# Reshaping a nanobody against Jonesia glutaredoxin 2

The surface this nanobody covers on glutaredoxin 2 from Jonesia is a stretch of strand bordered by loops and helices, with aromatic side chains beside exposed backbone. All structures and binding outcomes here come from computer prediction, and none is a laboratory measurement.

Target, possibly a single domain of the protein: MAASDALVVLYSRSTCPLCDDARATVERVCRDVGATWTEILIDDSPSLIAAFGEYVPVVEVGGVQQGFWHIDSQRLRRAVERSQPGG

Starting nanobody: QVQLVESGGGLVQAGGSLRLSCAASGIAVRDHPMAWYRQDPGKQRALVARIKISGGLIYDDSVKGRFTISRDNAKNTVHLQMNSLKPEDTAVYYCNALDKEEHYFYWGQGTQVTVSS

Computed backbone of the complex, before any changes:
């Protein structure tokens, strides 16, 4: 499974005060529901910096951005469960 | 409840123009960063243009000089003027709003833009 194929993507940057909490939330939720996830540092991508630079951390489920800054675990869980095959 | 409804998409020949519109309800467009994203099949949604609450503008490099995002606070709409269209502009375009208080993305249902050569 390639990293770009993960159901959940966390966009972060190297200087990101909120990213540790977001990463912990993503890891916990994905473990609980059996979903794949990966992290992408945006630092070297001008297009991702333009889109998300002010809003990191950003969480995306199934290619659709769901939340930013403070990641709500219940909202993330619901989005992941809606996107998983076989529910 | 927030609803964003896109319109104005369609089929156009290369070199032509389209004007996309996004009608918002449940939020005031002046109070949120508003944006247009595009999505190609099998890919993540990618930013095309954003208008910040301050009025500051961000454009993807591929559309600079050709596309203009604007906002009409009185009508509660956001627009994307698309000029000098190219076949590579073909995509589904989505209106987007950021809710900074709820830390959430609002999305419309999308409008198809198809540019024929």

Numbering is sequential along each chain rather than by an antibody scheme. Target residues are labelled as such, and all others belong to the nanobody. Each round alters the baseline, the best design so far.

## Round 1: Lys52Asn/Ile53Val/Ser54Gly/His103Gly

In CDR2, Lys52 forms a salt bridge with target Glu54, while Ile53 and Ser54 make no lasting contact. In CDR3, His103 shares a backbone hydrogen bond with target Phe68 and rests against target Trp69 and His70.

The variant ranks better and becomes the baseline. Asn52 only grazes target Tyr55, Val53 and Gly54 stay clear, and Gly103 keeps just the backbone bond. Losing contacts does not explain a gain, though glycine may let CDR3 settle more easily.

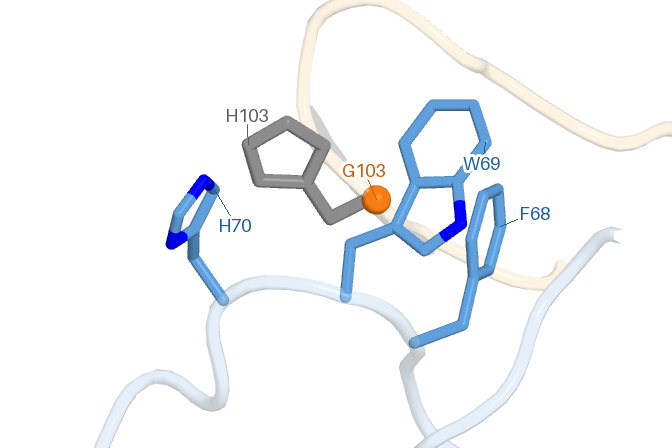
His103Gly near target Phe68, Trp69 and His70, with the old side chain gray, the new one orange and target residues blue. The close-ups each come from a single predicted structure, whose polar contacts are dashed; the description keeps to bonds found in a majority of the models.

## Round 2: Asp31Asn/Lys100Glu/Gly103Tyr/Phe105Trp

Asp31 in CDR1 has no stable contact, Lys100 lies against target Tyr55 and Trp69, and Gly103 bonds to target Phe68. Phe105 nestles among target Val58 and Gln65 through Phe68, with a backbone hydrogen bond to target Gln66.

This is a far poorer predicted binder, with no reliable placement on the target. Larger rings at 103 and 105 may crowd the strand.

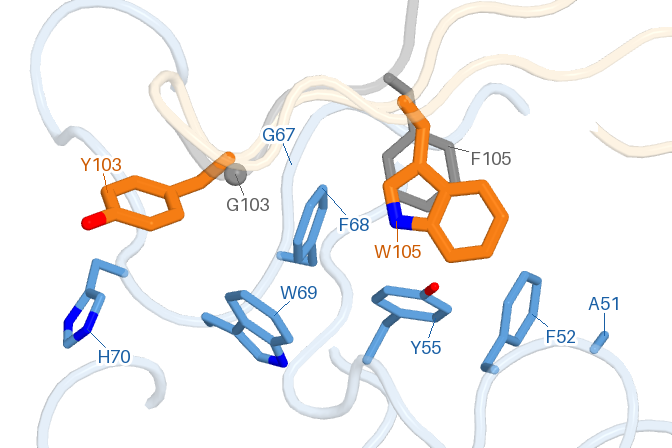
Phe105Trp and Gly103Tyr with target Phe52, Tyr55, Phe68 and Trp69.

## Round 3: Leu98Ile/Asp99Ala/Tyr104Phe/Phe105Leu

Within CDR3, Leu98 contacts target Tyr55 and Phe68, Asp99 brushes target Phe68, Tyr104 leans on target Arg75, and Phe105 covers the strand.

The design ranks far worse, and its position is uncertain. Even conservative substitutions change shape, and leucine may fill the space of a flat phenyl ring poorly.

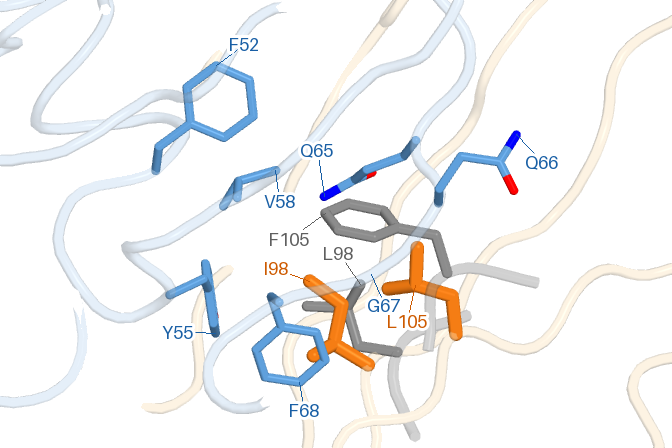
Phe105Leu and Leu98Ile with target Tyr55, Val58 and Phe68.

## Round 4: Arg50Ile/Asn52Ala/Gly103Met/Phe105Asn

Arg50 in CDR2 hydrogen-bonds to the backbone of target Ala51, and Asn52 skims target Tyr55. Gly103 and Phe105 bond to target Phe68 and Gln66, respectively.

The result ranks far worse and has no dependable binding geometry. Isoleucine cannot replace arginine's hydrogen bond, and asparagine lacks a nonpolar ring, so either could contribute.

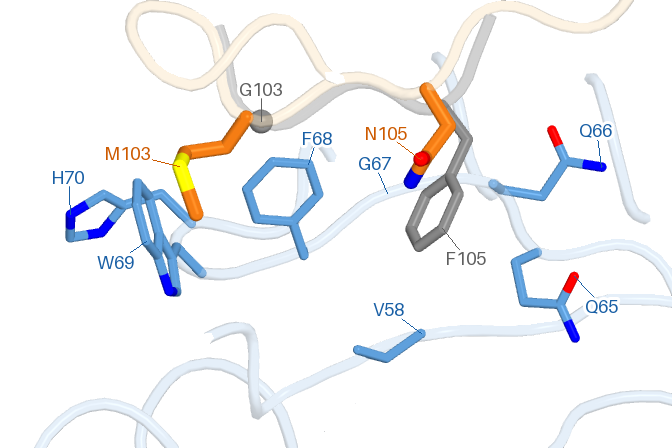
Phe105Asn and Gly103Met, laid onto the baseline pose, with target Val58, Gln66 and Phe68.

## Round 5: Asn52Lys/Gly103His

Two starting residues return, replacing Asn52, which just reaches target Tyr55, and Gly103, which bonds to target Phe68.

The reversal ranks worse, although Lys52 regains its salt bridge to target Glu54 and His103 again meets target Trp69 and His70. Asn52, Gly103 or both therefore seem to help. Additional contacts need not repay their cost in strain or lost hydration.

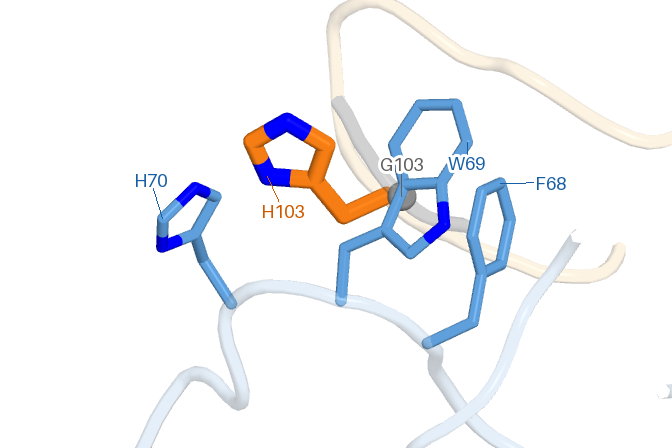
Gly103His beside target Phe68, Trp69 and His70.

## Round 6: Asn52Gly/Ile58Leu/Leu98Phe/Phe105Ser

Asn52 and Ile58 in CDR2 lightly touch target Tyr55 and Ala50, respectively. Leu98 and Phe105 both press on target Phe68.

A far poorer predicted binder results, without a trustworthy docking position. Serine probably leaves a gap that a new ring at 98 cannot fill.

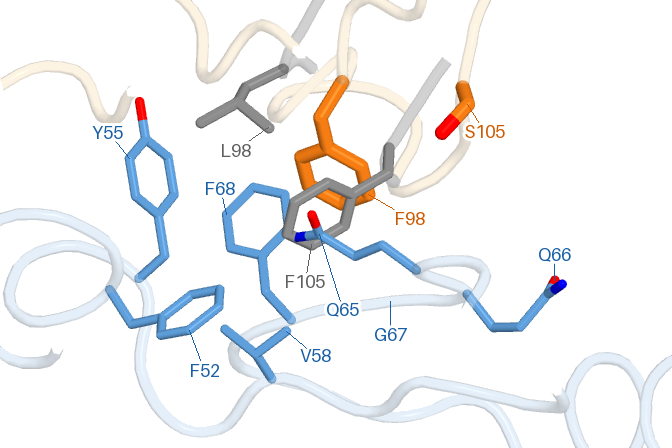
Phe105Ser and Leu98Phe with target Tyr55, Val58 and Phe68.

## Round 7: Leu98Ala/Asp99Ser/Lys100Glu/Tyr104Lys

Leu98, Lys100 and, faintly, Asp99 meet the aromatic patch of target Tyr55, Phe68 and Trp69. Tyr104 contacts target Arg75.

This combination ranks far worse, and the complex is unresolved. Alanine removes nonpolar cover, and lysine would put positive charge near target Arg75. Both are plausible costs.

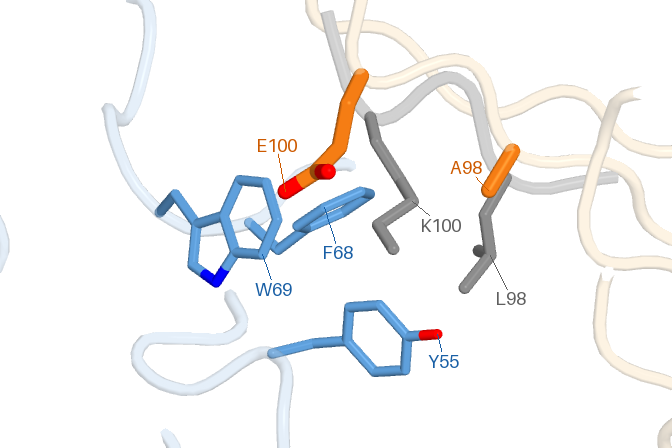
Lys100Glu and Leu98Ala, laid onto the baseline pose, with target Tyr55, Phe68 and Trp69.

## Round 8: Arg50Leu/Tyr104Leu

Arg50 donates a hydrogen bond to the backbone of target Ala51, while Tyr104 rests on target Arg75.

The pair ranks far worse, with no convincing pose. Losing arginine's bond is a possible cause, but the two effects are not separated.

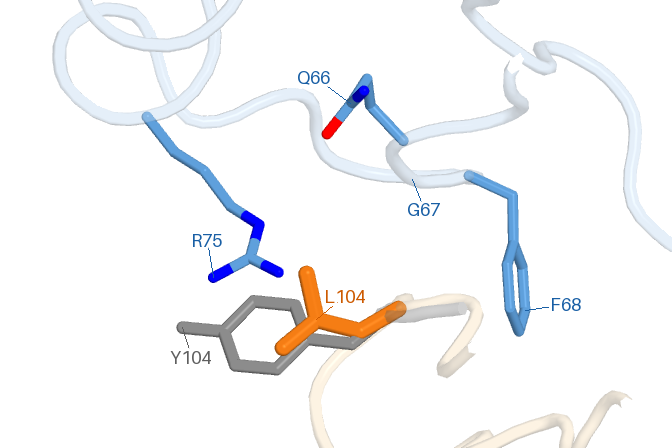
Tyr104Leu near target Gln66, Gly67, Phe68 and Arg75.

## Round 9: Lys100Ile/Phe105Trp

Lys100 runs alongside target Tyr55 and Trp69, and Phe105 sits over target Val58 and the neighboring strand.

Again the variant is a far poorer predicted binder and cannot be placed reliably. Tryptophan at 105, shared with round 2, may be too large, though branched isoleucine could also interfere.

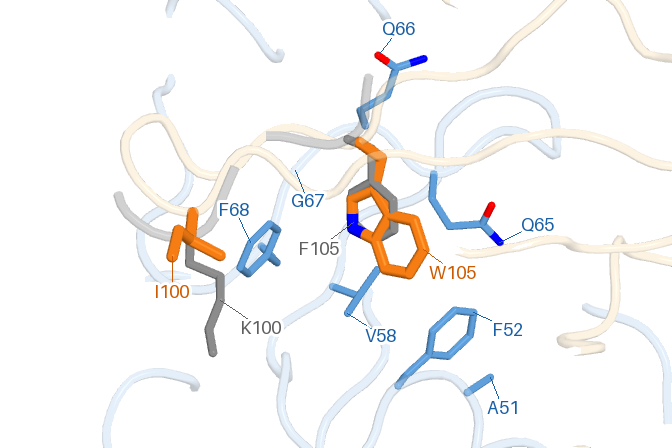
Phe105Trp and Lys100Ile with target Phe52, Val58 and Phe68.

## Round 10: Ile58Val

Ile58 makes glancing contact with target Ala50, and valine is one methylene group smaller.

This substitution ranks better and joins the baseline. Val58 keeps the same light touch, while framework Gln44 loses a hydrogen bond to target Tyr11. The contacts offer no explanation for the gain.

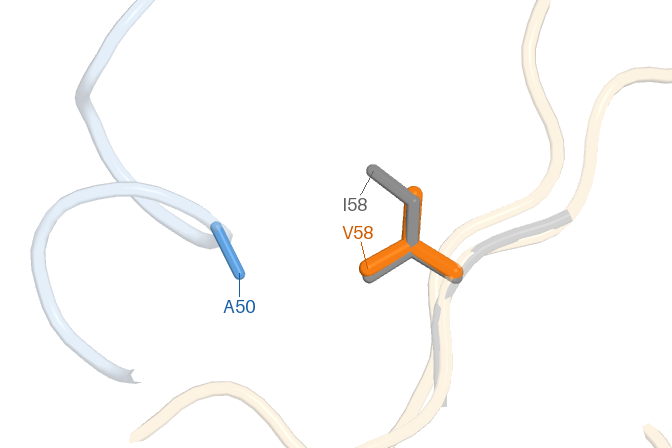
Ile58Val beside target Ala50.

## Round 11: Pro33Thr/Leu98Phe/Glu102Thr/Gly103Ser

Pro33 in CDR1 grazes target Tyr55, and Glu102 has no persistent partner in this baseline. Leu98 contacts target Tyr55 and Phe68, and Gly103 bonds to the latter.

The variant ranks far worse, its orientation left in doubt. Replacing proline and glycine may reshape the loops, and phenylalanine may overfill position 98.

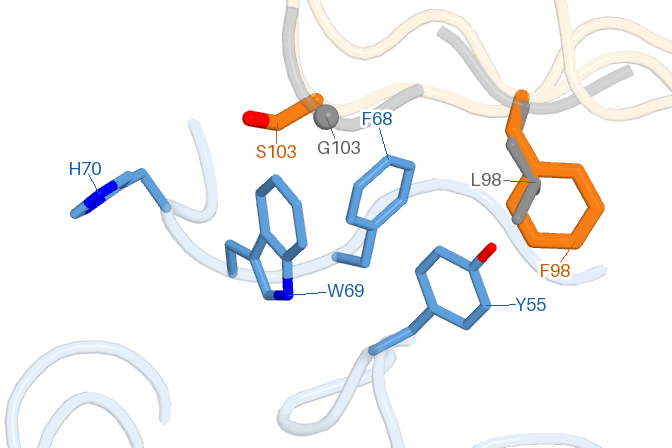
Gly103Ser and Leu98Phe with target Tyr55, Phe68 and Trp69.

## Round 12: Pro33Arg/Leu98Tyr/Gly103Asp/Tyr104Leu

Pro33 and Leu98 border target Tyr55, and Gly103 bonds to target Phe68. Tyr104 now only brushes target Gln66 through Phe68 and Arg75.

These changes give a far poorer predicted binder with no settled pose. Added bulk and charge may suit the aromatic patch badly.

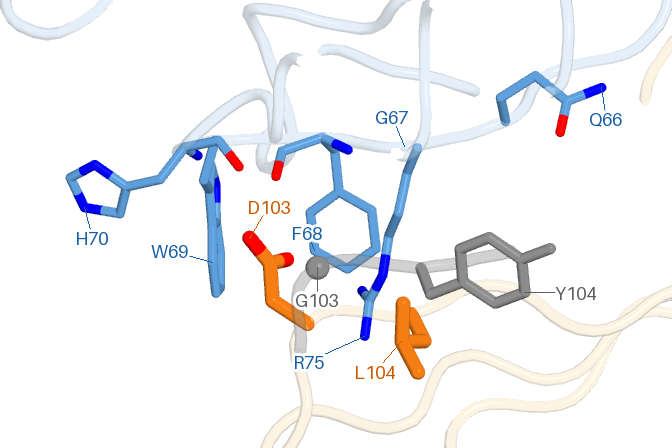
Gly103Asp and Tyr104Leu, laid onto the baseline pose, with target Phe68, Trp69 and Arg75.

## Round 13: Tyr104Gly

Tyr104, in light contact with the target strand and target Arg75, loses its whole side chain.

The design ranks far worse, and no reliable complex emerges. This substitution alone is responsible, perhaps because a second consecutive glycine loosens CDR3 next to Phe105. Sparse contact does not make a residue dispensable.

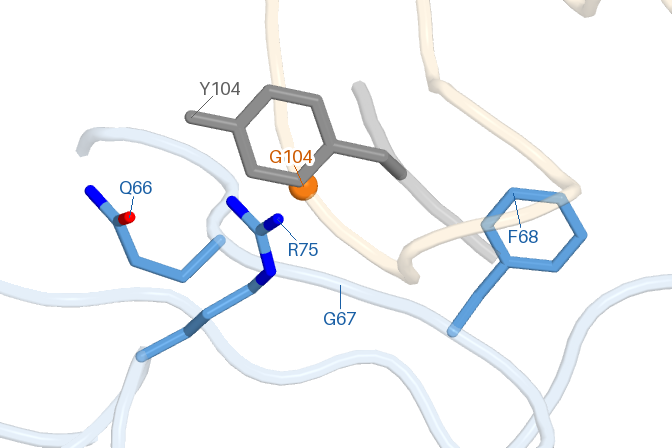
Tyr104Gly with target Gln66, Gly67, Phe68 and Arg75.

## Round 14: Arg50Met/Val58Ile/Lys100Thr/Gly103Pro

Arg50 now bonds to the backbone of target Ala50 and Ala51, and Val58 skims target Ala50. Lys100 spans target Tyr55, Phe68 and Trp69, while Gly103 bonds to target Phe68.

The variant ranks far worse. Met50 merely grazes target Ala51, Ile58 still skims target Ala50, and Thr100 and Pro103 lie against target Phe68 and Trp69. Pro33 gains packing and Asn52 a hydrogen bond with target Tyr55, while Gln44 leaves target Glu60. The hydrogen bonds lost at 50 and 103, where proline has no amide hydrogen to offer, may outweigh the gains.

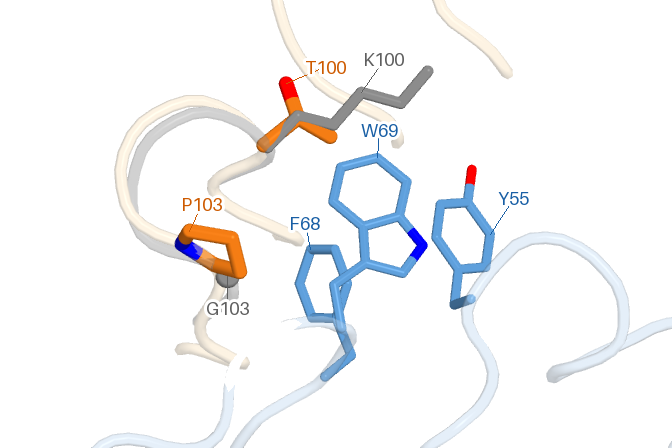
Lys100Thr and Gly103Pro with target Tyr55, Phe68 and Trp69.

## Round 15: Lys100Glu/Tyr104Leu

Lys100 lies across target Tyr55, Phe68 and Trp69, and Tyr104 loosely meets the strand and target Arg75.

The pair is a better predicted binder and becomes the baseline. Glu100 keeps the aromatic contacts and adds a hydrogen bond to target Tyr55, while Leu104 fits against target Arg75. Either could account for the gain. Both appeared in poorly ranked combinations, which shows how little a group's result says about each member.

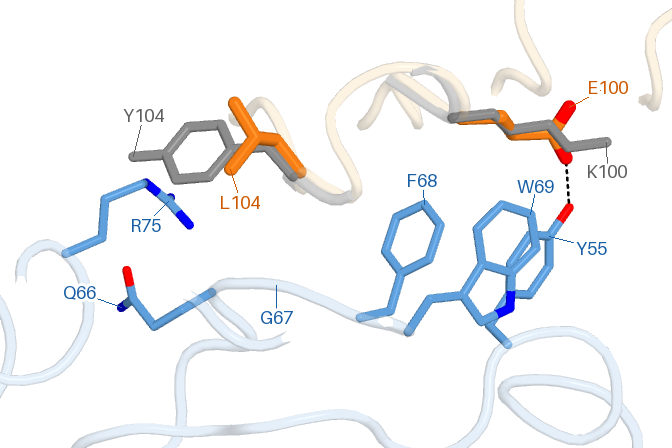
Lys100Glu and Tyr104Leu with target Tyr55, Phe68, Trp69 and Arg75.

## Round 16: Glu100Leu

Glu100 hydrogen-bonds to target Tyr55 and contacts all of the aromatic patch.

The ranking is about the same, so Glu100 stays. Leu100 preserves the packing without the bond. The bond thus seems dispensable, or extra nonpolar surface makes up for it.

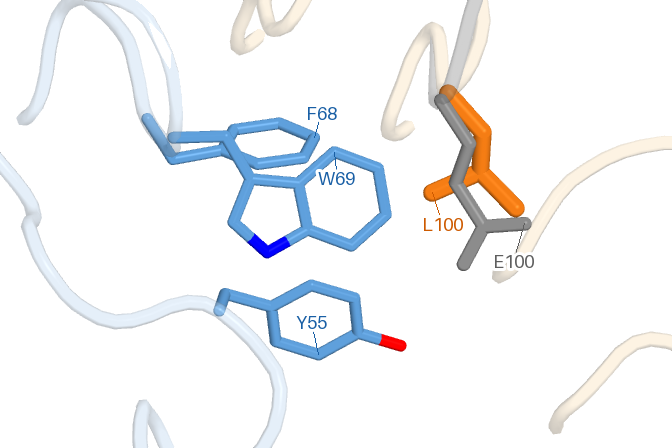
Glu100Leu against target Tyr55, Phe68 and Trp69.

## Round 17: Glu100Val/Phe105Tyr

Glu100 covers the aromatic patch. Phe105, now also reaching target Phe52, sits against target Val58 and the strand.

This variant ranks far worse and lacks a credible pose. Tyrosine's hydroxyl may not fit the pocket, or valine may be too short to span the rings.

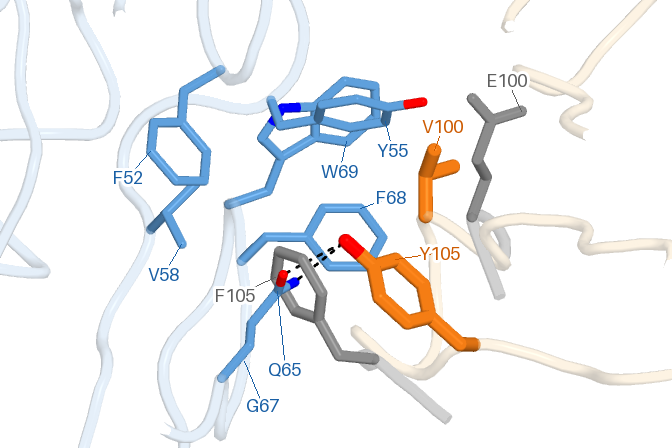
Phe105Tyr and Glu100Val with target Phe52, Tyr55, Val58 and Phe68.

## Round 18: Asp99Asn/Gly103Lys/Leu104Phe/Phe105Glu

Asp99 brushes target Phe68, Gly103 bonds to its backbone, Leu104 meets target Arg75, and Phe105 occupies the pocket by target Phe52.

The outcome is a far poorer predicted binder whose placement is unclear. Burying glutamate in a largely nonpolar pocket is one likely penalty.

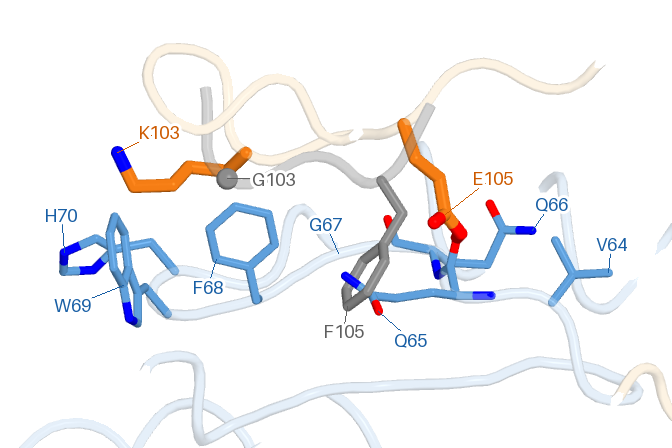
Phe105Glu and Gly103Lys with target Gln66, Phe68 and Trp69.

## The final design and what this target favors

The best design comes from round 15 and carries Lys52Asn/Ile53Val/Ser54Gly/Ile58Val/Lys100Glu/His103Gly/Tyr104Leu. It ranks far better than the start, and its interface is predicted with confidence.

Final nanobody: QVQLVESGGGLVQAGGSLRLSCAASGIAVRDHPMAWYRQDPGKQRALVARINVGGGLVYDDSVKGRFTISRDNAKNTVHLQMNSLKPEDTAVYYCNALDEEEGLFYWGQGTQVTVSS

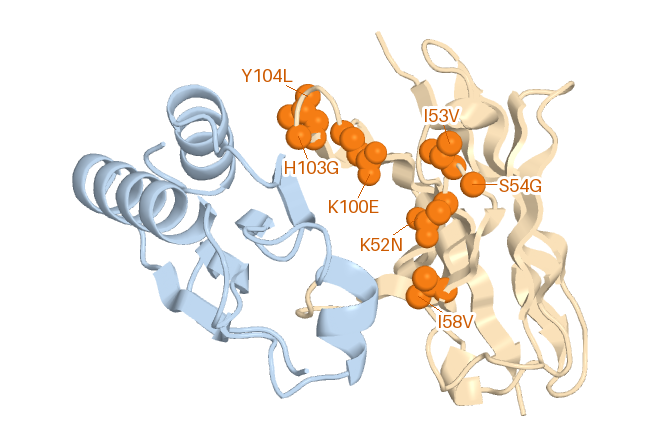
The final complex, with the target pale blue, the nanobody pale orange and side chains that differ from the start as orange spheres.

The predictions favor a CDR3 that follows the target strand, with backbone bonds from Gly103 to target Phe68 and from Phe105 to target Gln66. They favor phenylalanine at 105 over target Phe52 and Val58, leucine at 98 against target Tyr55 and Phe68, and arginine at 50 bonding to the backbone of target Ala50 and Ala51. Every variant altering 50, 98 or 105 ranks far worse, although none changes these positions alone.

Position 100 accepts glutamate or leucine across the aromatic patch, and 104 suits a substantial side chain such as leucine beside target Arg75. Valine is preferred to isoleucine at 58. Framework Gln44, Arg45, Leu47 and Trp107, never varied, complete the interface at target Ala51, Glu60 and Gly63 through Gln65.

The predictions argue against glycine at 104 and, less directly, against bulk at 103, rings at 98, or restoring Lys52 and His103 together for the sake of their extra contacts.